Mutating a nanobody against an IPT/TIG domain-containing protein

A phenylalanine in a loop is the one aromatic landmark along an edge of this binding site, beside strands bearing leucine, isoleucine, threonine and glutamine side chains. The target is an IPT/TIG domain-containing protein from Gemmatimonadota, and the sequence shown may be just one domain of it. All structures and binding effects described here were computed, not measured.

Target sequence: MRRLALCAVLLAGCGGGPTPPPSTPGDLLVTYSPGNFEAGALLLTITGGKVDNVSAVGAQQVTFTGTVPGTIRVLVIGAIVSGDLIRIRVPDLSLSADYQVRIDQVADKNTFSLIDPAGYATAVHR

Starting nanobody sequence: EVQLVESGGGLVQAGGSLRLSCVASGIIDSSSPMAWYRQPPGNERDWVATIAAAIILDADSVKGRFTVSRDNAKNTLYLQMNSLEPEDTATYYCWDQGENIWGQGTLVTVSS

The two are predicted to dock like this:
Amino acid sequence: MRRLALCAVLLAGCGGGPTPPPSTPGDLLVTYSPGNFEAGALLLTITGGKVDNVSAVGAQQVTFTGTVPGTIRVLVIGAIVSGDLIRIRVPDLSLSADYQVRIDQVADKNTFSLIDPAGYATAVHR
Amino acid sequence: EVQLVESGGGLVQAGGSLRLSCVASGIIDSSSPMAWYRQPPGNERDWVATIAAAIILDADSVKGRFTVSRDNAKNTLYLQMNSLEPEDTATYYCWDQGENIWGQGTLVTVSS
């Protein structure tokens, strides 16, 4: 197992240069703060890096498009309340500070009309 | 009972266009989230587009080519399909997500 002359498993770069460090994949949480009216749907944009998956924390349905870095669109449908809203699966948690989520559109839960997104907010955190 | 009926499917050459309709035949909340799905032959049902109130989201595979719209006065959901490709061949289904009701589907065949 440990052979200093033959490079054991202990030395990843036996006879060569160092190996690249592995990325640390993981989930970012997006928390939601409602405005004056309960939302039935949200359209969100995720920016800042590659996104491998988006899923609901709760019972809401989530659909997303776009897998290239820079712009991912997410539709959240259901009774949307304050708290943890979605998880974003990212390939490298060390880059978590690069991610941002903005609310583009809010639809009222009861009327399904678009309402002013001012006062609604999301925050991204580990 | 509420039923959804799709129509407008058929055979079209690649590069062509079709417009699908989905008519609700009963009392339905016209602001309910609705979607189009498609099932290619021998494959599982794939999401195409969703409309929730005035909010629309399209799958990447159809973005820029397909347009979903809804006429609430007519209880009708539309899918305008342009620049059709053979890979768009599928049975297209309308889904009322709020009531969890599916239509029977309409077949679209795109020939090369």

Residues are numbered sequentially along each chain, not by an antibody convention. In the starting model, the nanobody's CDR2 loop lay across the target's strands and reached the loop carrying target Phe112, with further contacts from CDR1, CDR3 and the framework. Each variant was made from the best design so far, called the incumbent, and compared with it. All mutations were in the nanobody.

1. A54G removed the methyl group of Ala54, a CDR2 residue that rested against target Leu114. Computed binding was essentially unchanged, and the starting design remained the incumbent. Gly54 only grazed target Phe112 and Leu114. Glycine has no side chain to bury against a leucine, but in this background the lost contact apparently mattered little.

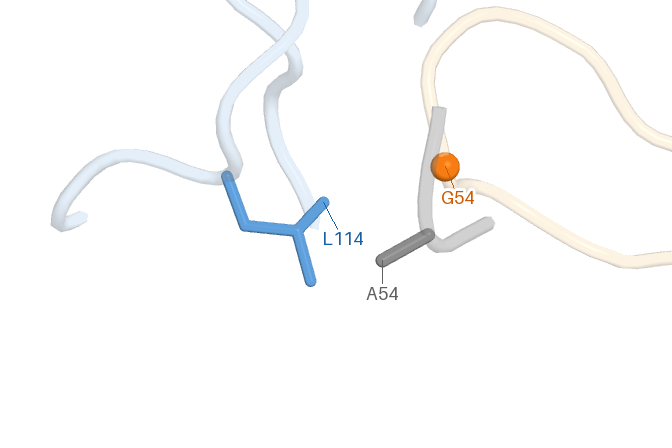
A54G beside target Leu114, with the old side chain in gray, the new one in orange and target residues in blue. Each close-up shows one of several predicted models, with close polar atoms joined by dashes; some don't hold up in repeat predictions, and the text doesn't count them.

2. Q97Y replaced Gln97 in CDR3, which lay against target Gln61 and formed a hydrogen bond with it. The variant was predicted to bind much more tightly and became the incumbent. Tyr97 gave up that bond and settled against target Ile77, Gly78 and Phe112. Elsewhere, nanobody Trp95 came against target Gln61, and nanobody Lys63 bonded to target Thr65. The nanobody's Ser31, Ala52 and Ile55 lost their respective contacts with target Phe112, Ile77 and Ala41. A broad aromatic ring probably covered this largely nonpolar patch better than a flexible amide could, although the surrounding rearrangement may also have contributed.

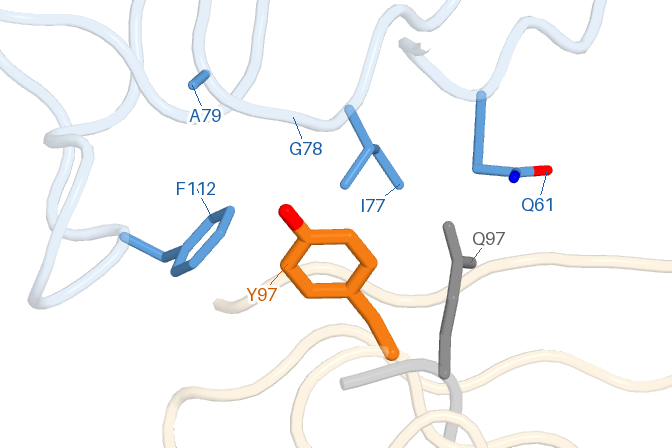
Q97Y with target Gln61, Ile77, Gly78, Ala79 and Phe112.

3. D29K reversed the charge of Asp29 in CDR1, which made only glancing contact with target Asn110. Predicted binding stayed about level, so the mutation was not kept. Lys29 found no lasting partner on the target, and the bond from nanobody Lys63 to target Thr65 disappeared. Tolerance of either charge suggested that this position lay too far out on the rim to matter much.

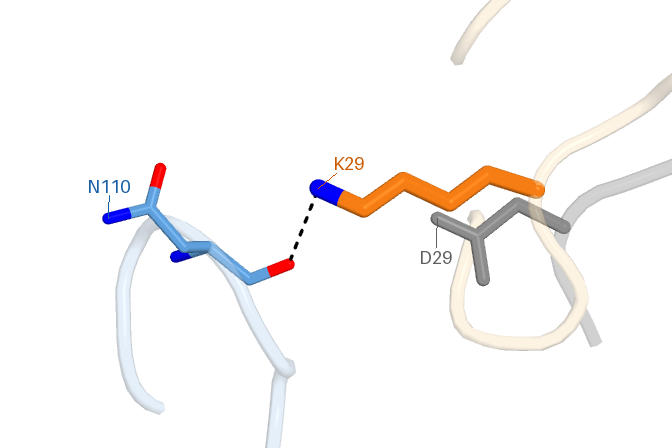
D29K near target Asn110.

4. N100K put a long, positively charged side chain in place of Asn100, a CDR3 residue with no persistent contact with the target. Computed binding went up, and the new incumbent carried both Q97Y and N100K. Lys100 itself merely brushed target Gln61, but its neighbors shifted: Trp95 now formed a hydrogen bond with Gln61 in place of its earlier packing, and Tyr97 leaned against the same residue. Nanobody Ser31 also bonded to the backbone of target Asn110, while nanobody Ile55 and Lys63 lost touch with target Leu75 and Thr65, respectively. The benefit may have been indirect, through a better seating of CDR3, since the lysine's own contact hardly explained it.

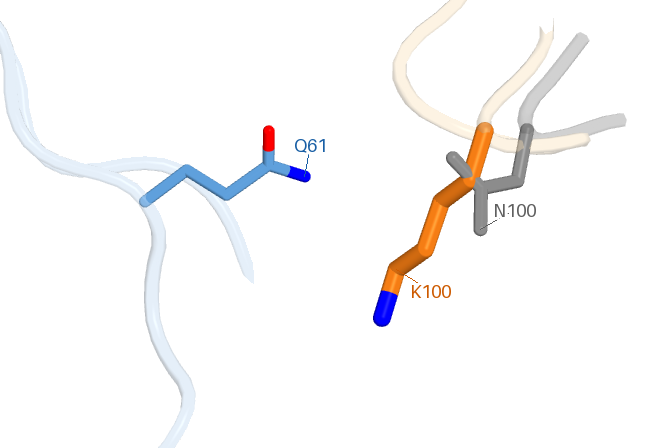
N100K near target Gln61.

5. A54G was tried again on the new incumbent, where Ala54 still sat against target Leu114. This time the nanobody was predicted to bind more weakly, and alanine stayed. Gly54 just skimmed target Gln105 and Leu114, while nanobody Ser31 lost both its bond to the Asn110 backbone and its contact with Thr111 in the target loop. Perhaps the methyl group helped hold an arrangement against that loop which the starting design had not adopted. A mutation that is neutral in one background can carry a cost in another.

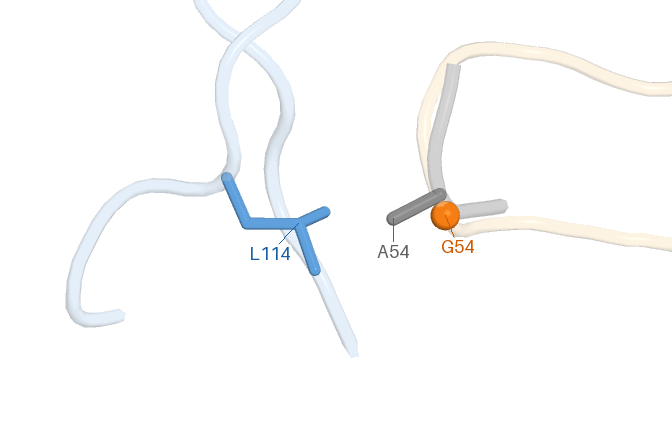
A54G in the Q97Y and N100K background, beside target Leu114.

6. I55S exchanged a branched hydrocarbon side chain in CDR2 for a small hydroxyl-bearing one. Ile55 had nestled among target Leu43, Gln105 and Leu114. Computed binding fell sharply, and the variant was discarded. Ser55 made a hydrogen bond to Gln105 but no longer filled the space by the leucines. Nanobody Ala54 also came away from Leu114, and nanobody Ser31 from target Asn110 and Thr111. The isoleucine seems to have been a hydrophobic anchor that steadied the surrounding contacts. A new hydrogen bond often fails to repay such a loss, because both polar partners must give up bonds to water to form it.

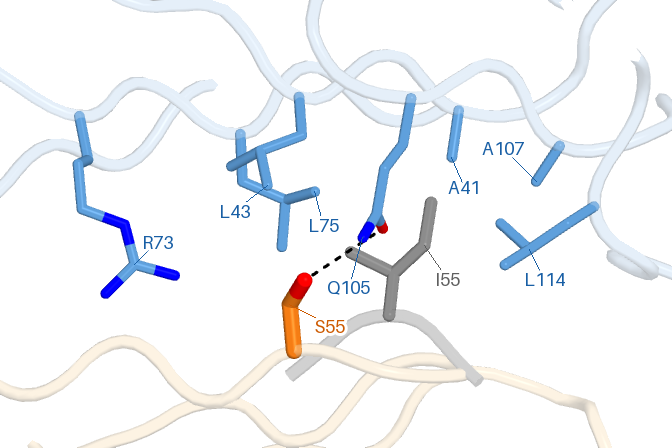
I55S among target Ala41, Leu43, Arg73, Leu75, Gln105, Ala107 and Leu114.

7. A53G took the methyl group from Ala53 in CDR2, where it pressed against target Phe112. The resulting nanobody was predicted to bind more tightly, and A53G joined Q97Y and N100K in the incumbent. Gly53 touched Phe112 only lightly, and no other contacts were gained or lost, so the contacts did not explain the gain. Glycine may have relieved crowding against the ring or allowed a backbone shape that alanine disfavors.

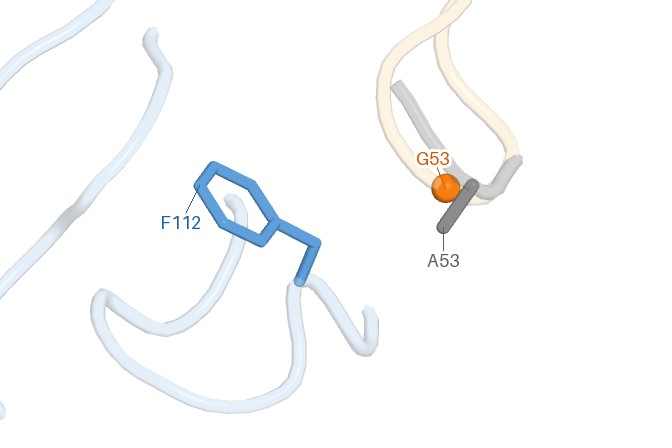
A53G beside target Phe112.

8. D58S removed the negative charge of Asp58, a CDR2 residue at the fringe of target Thr65. Computed binding held steady, and the incumbent stood. Ser58 kept the same faint contact. The carboxylate was probably neither supporting the interface nor obstructing it.

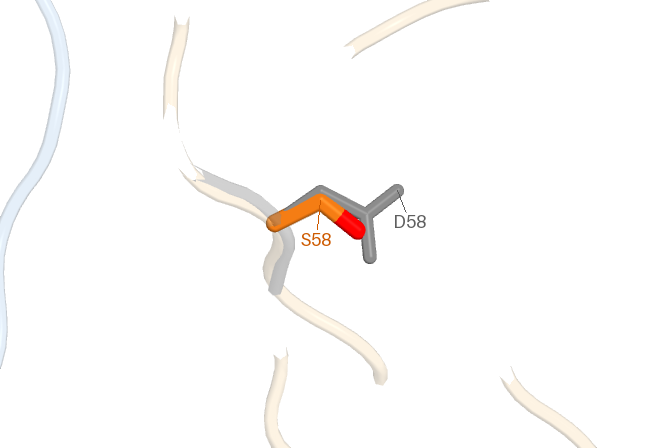
D58S, with no target residue close enough to be drawn.

9. A59Y introduced a large aromatic ring at Ala59 in CDR2, which also scarcely reached target Thr65. There was no appreciable change in predicted binding, and the tyrosine was not retained. Tyr59 remained at the margin of Thr65, although nanobody Leu57 gained a contact with target Leu43. Unlike the ring at position 97, this one apparently had no nonpolar surface within reach to cover.

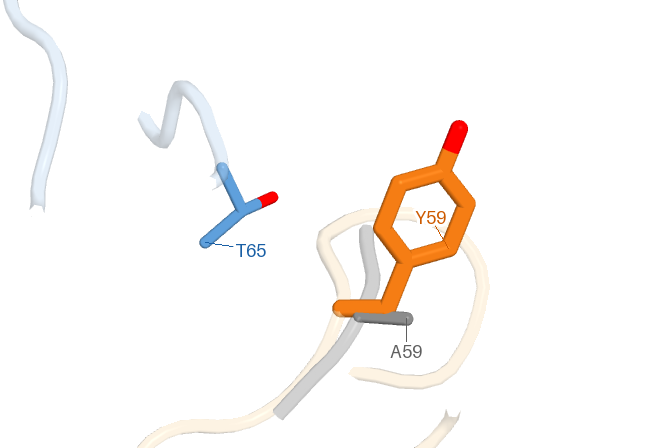
A59Y near target Thr65.

10. Y97K substituted a flexible, charged chain for the CDR3 tyrosine, which by now lay against target Gln61 and Ile77. The variant was predicted to bind more weakly, so Tyr97 stayed. Lys97 still lay along Ile77, but the contact with Gln61 was gone, as was the hydrogen bond from nanobody Trp95 to that residue. New contacts from nanobody Ala52 to target Phe112, and from nanobody Ile55 to target Ala41 and Ala107, did not compensate. Since both glutamine and lysine fared worse than tyrosine here, the position appeared to suit a broad, rigid ring better than a slender chain with a polar tip.

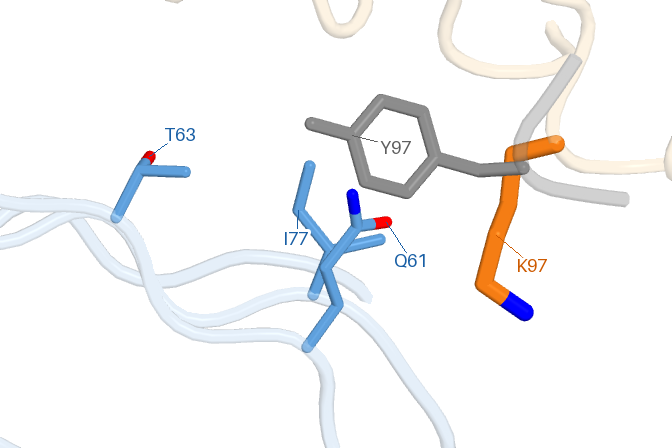
Y97K with target Gln61, Thr63 and Ile77.

11. S31Q lengthened Ser31 in CDR1, which formed a hydrogen bond with the backbone of target Asn110 and rested on Thr111. Computed binding barely moved, leaving the incumbent in place. Gln31 kept the Thr111 contact but not the bond. That bond was probably worth little, as is common where water can readily replace a polar partner.

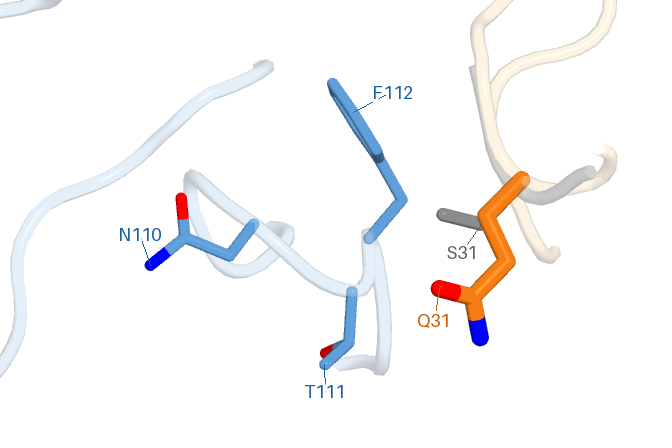
S31Q beside target Asn110, Thr111 and Phe112.

12. S32G stripped the side chain from the next CDR1 residue, Ser32, which had no regular partner on the target. The variant was predicted to bind about as well as the incumbent and was set aside. Gly32 came just within reach of target Phe112. Nanobody Ser31 moved its hydrogen bond from the backbone of Asn110 to that of Thr111 and stopped packing against the latter. CDR1 seemed able to meet this target loop in more than one way at similar cost.

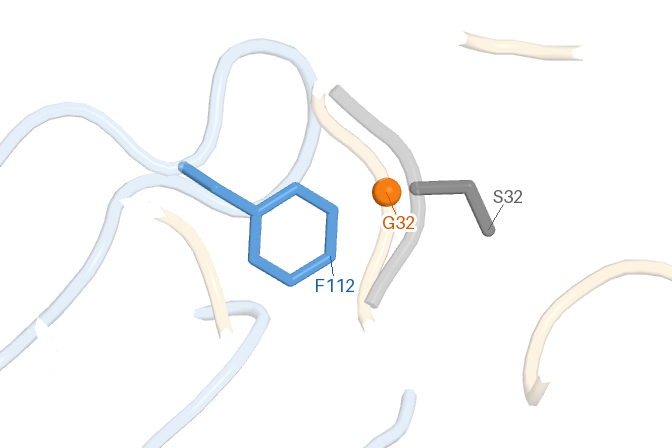
S32G near target Phe112.

13. S31T kept the hydroxyl of Ser31 and added a methyl group, at the position that engaged target Asn110 and Thr111. Predicted binding was again much the same, and serine was retained. Thr31 made only light contact with target Asn110, Thr111 and Phe112, while framework Asp60 of the nanobody gained a contact with target Thr67. Keeping a hydroxyl thus did not preserve the hydrogen bond, and its loss again appeared to cost little.

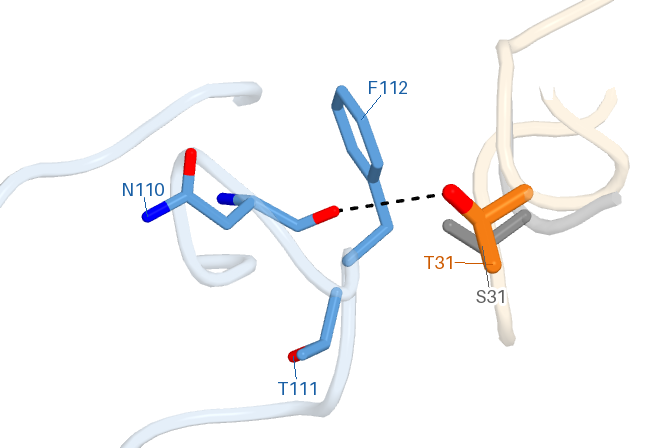
S31T beside target Asn110, Thr111 and Phe112.

14. S31I placed a wholly nonpolar side chain where Ser31 bonded to target Asn110 and touched Thr111. Computed binding went neither up nor down to any real extent, and the incumbent was kept. Ile31 lay against Thr111 without the hydrogen bond. With serine, glutamine, threonine and isoleucine all about equivalent, this looked like a permissive edge position. By inference, the lost Ser31 contacts in variants 5 and 6 were more a symptom of a shifted interface than the cause of weaker predicted binding.

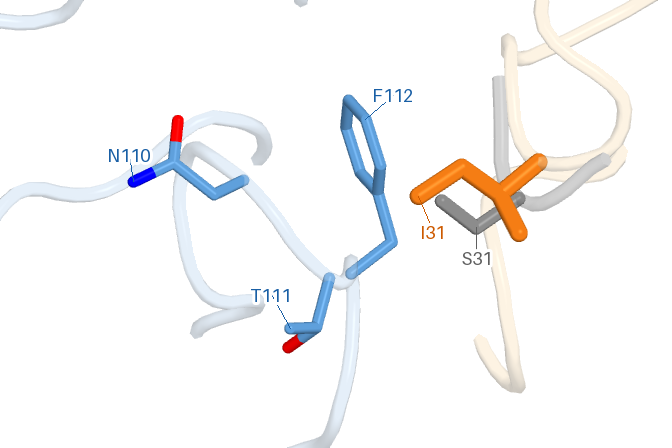
S31I beside target Asn110, Thr111 and Phe112.

15. G98N added an amide side chain at Gly98, a CDR3 residue that did not consistently touch the target. Predicted binding was comparable, and the mutation was not carried forward. Asn98 likewise stayed out of contact. Although it adjoined Tyr97, this position apparently offered no partner for a side chain and had no strict need for glycine's flexibility.

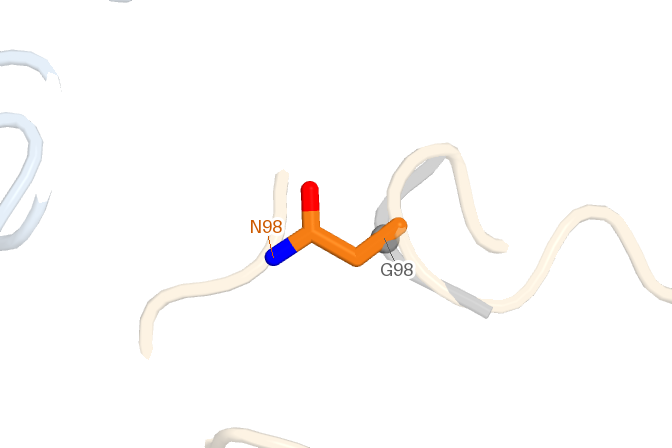
G98N, with no target residue near enough to be drawn.

16. A59V put a branched nonpolar side chain at Ala59 in CDR2, on the outskirts of target Thr65. Computed binding remained about the same, and so the incumbent did not change. Val59 still only grazed Thr65. Nanobody Leu57 gained a contact with target Leu43, while nanobody Asp60 lost its hydrogen bond to the backbone of target Gly66. As with tyrosine, the extra bulk seemed to nudge the neighbors without adding useful contact of its own.

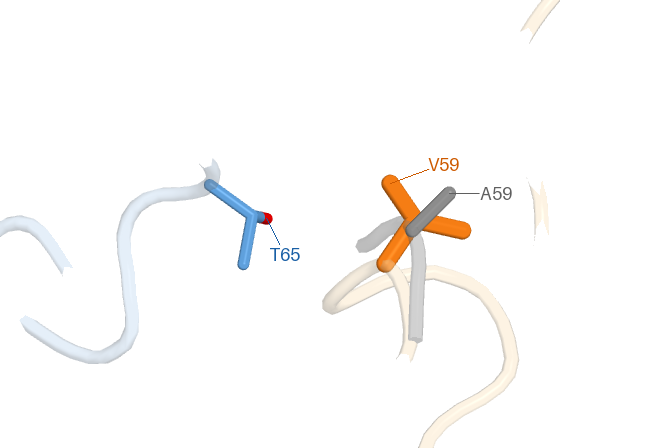
A59V near target Thr65.

The best design overall was variant 7, carrying A53G, Q97Y and N100K. It was predicted to bind much more tightly than the starting nanobody, and its interface was modelled with confidence.

Final nanobody sequence: EVQLVESGGGLVQAGGSLRLSCVASGIIDSSSPMAWYRQPPGNERDWVATIAGAIILDADSVKGRFTVSRDNAKNTLYLQMNSLEPEDTATYYCWDYGEKIWGQGTLVTVSS

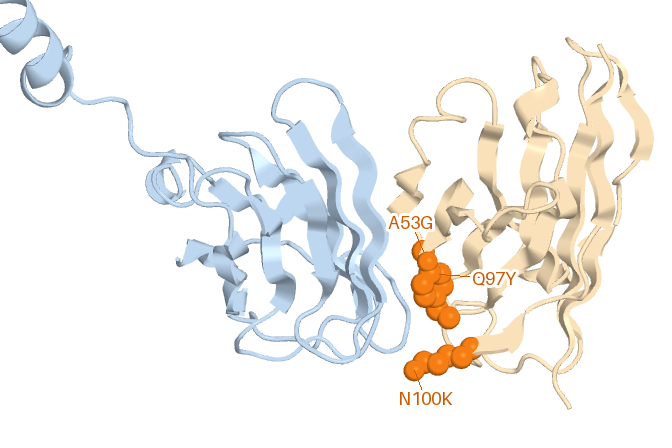
The whole final complex, with the target in pale blue, the nanobody in pale orange and the side chains that differ from the start as orange spheres.

Against this target, the predictions favor a binder that covers two largely nonpolar patches. One, formed by target Leu43, Gln105 and Leu114, suits a bulky aliphatic side chain such as Ile55, with Ala54 beside it. The other, around target Ile77 and Gln61, suits an aromatic ring such as Tyr97. Glycine is preferred to alanine at nanobody position 53, next to target Phe112, and lysine to asparagine at position 100, though the reasons are uncertain.

In the final model, further support came from nanobody Pro33 on target Ile77 and Phe112, Trp47 on Thr63, Thr50 on Leu75, and Leu57 on Thr65, Arg73 and Leu75. Nanobody Asp60 made hydrogen bonds to target Thr65 and Gly66, and Trp95 bonded to target Gln61. None of these nanobody residues was mutated, so their individual worth is untested, while the substitutions tried at positions 29, 31, 32, 58, 59 and 98 made little predicted difference. The predictions argue against a small polar residue at 55, a flexible polar or charged chain at 97, and glycine at 54 once Tyr97 and Lys100 are present. Above all, they favor keeping nonpolar surface covered over trading it for a hydrogen bond.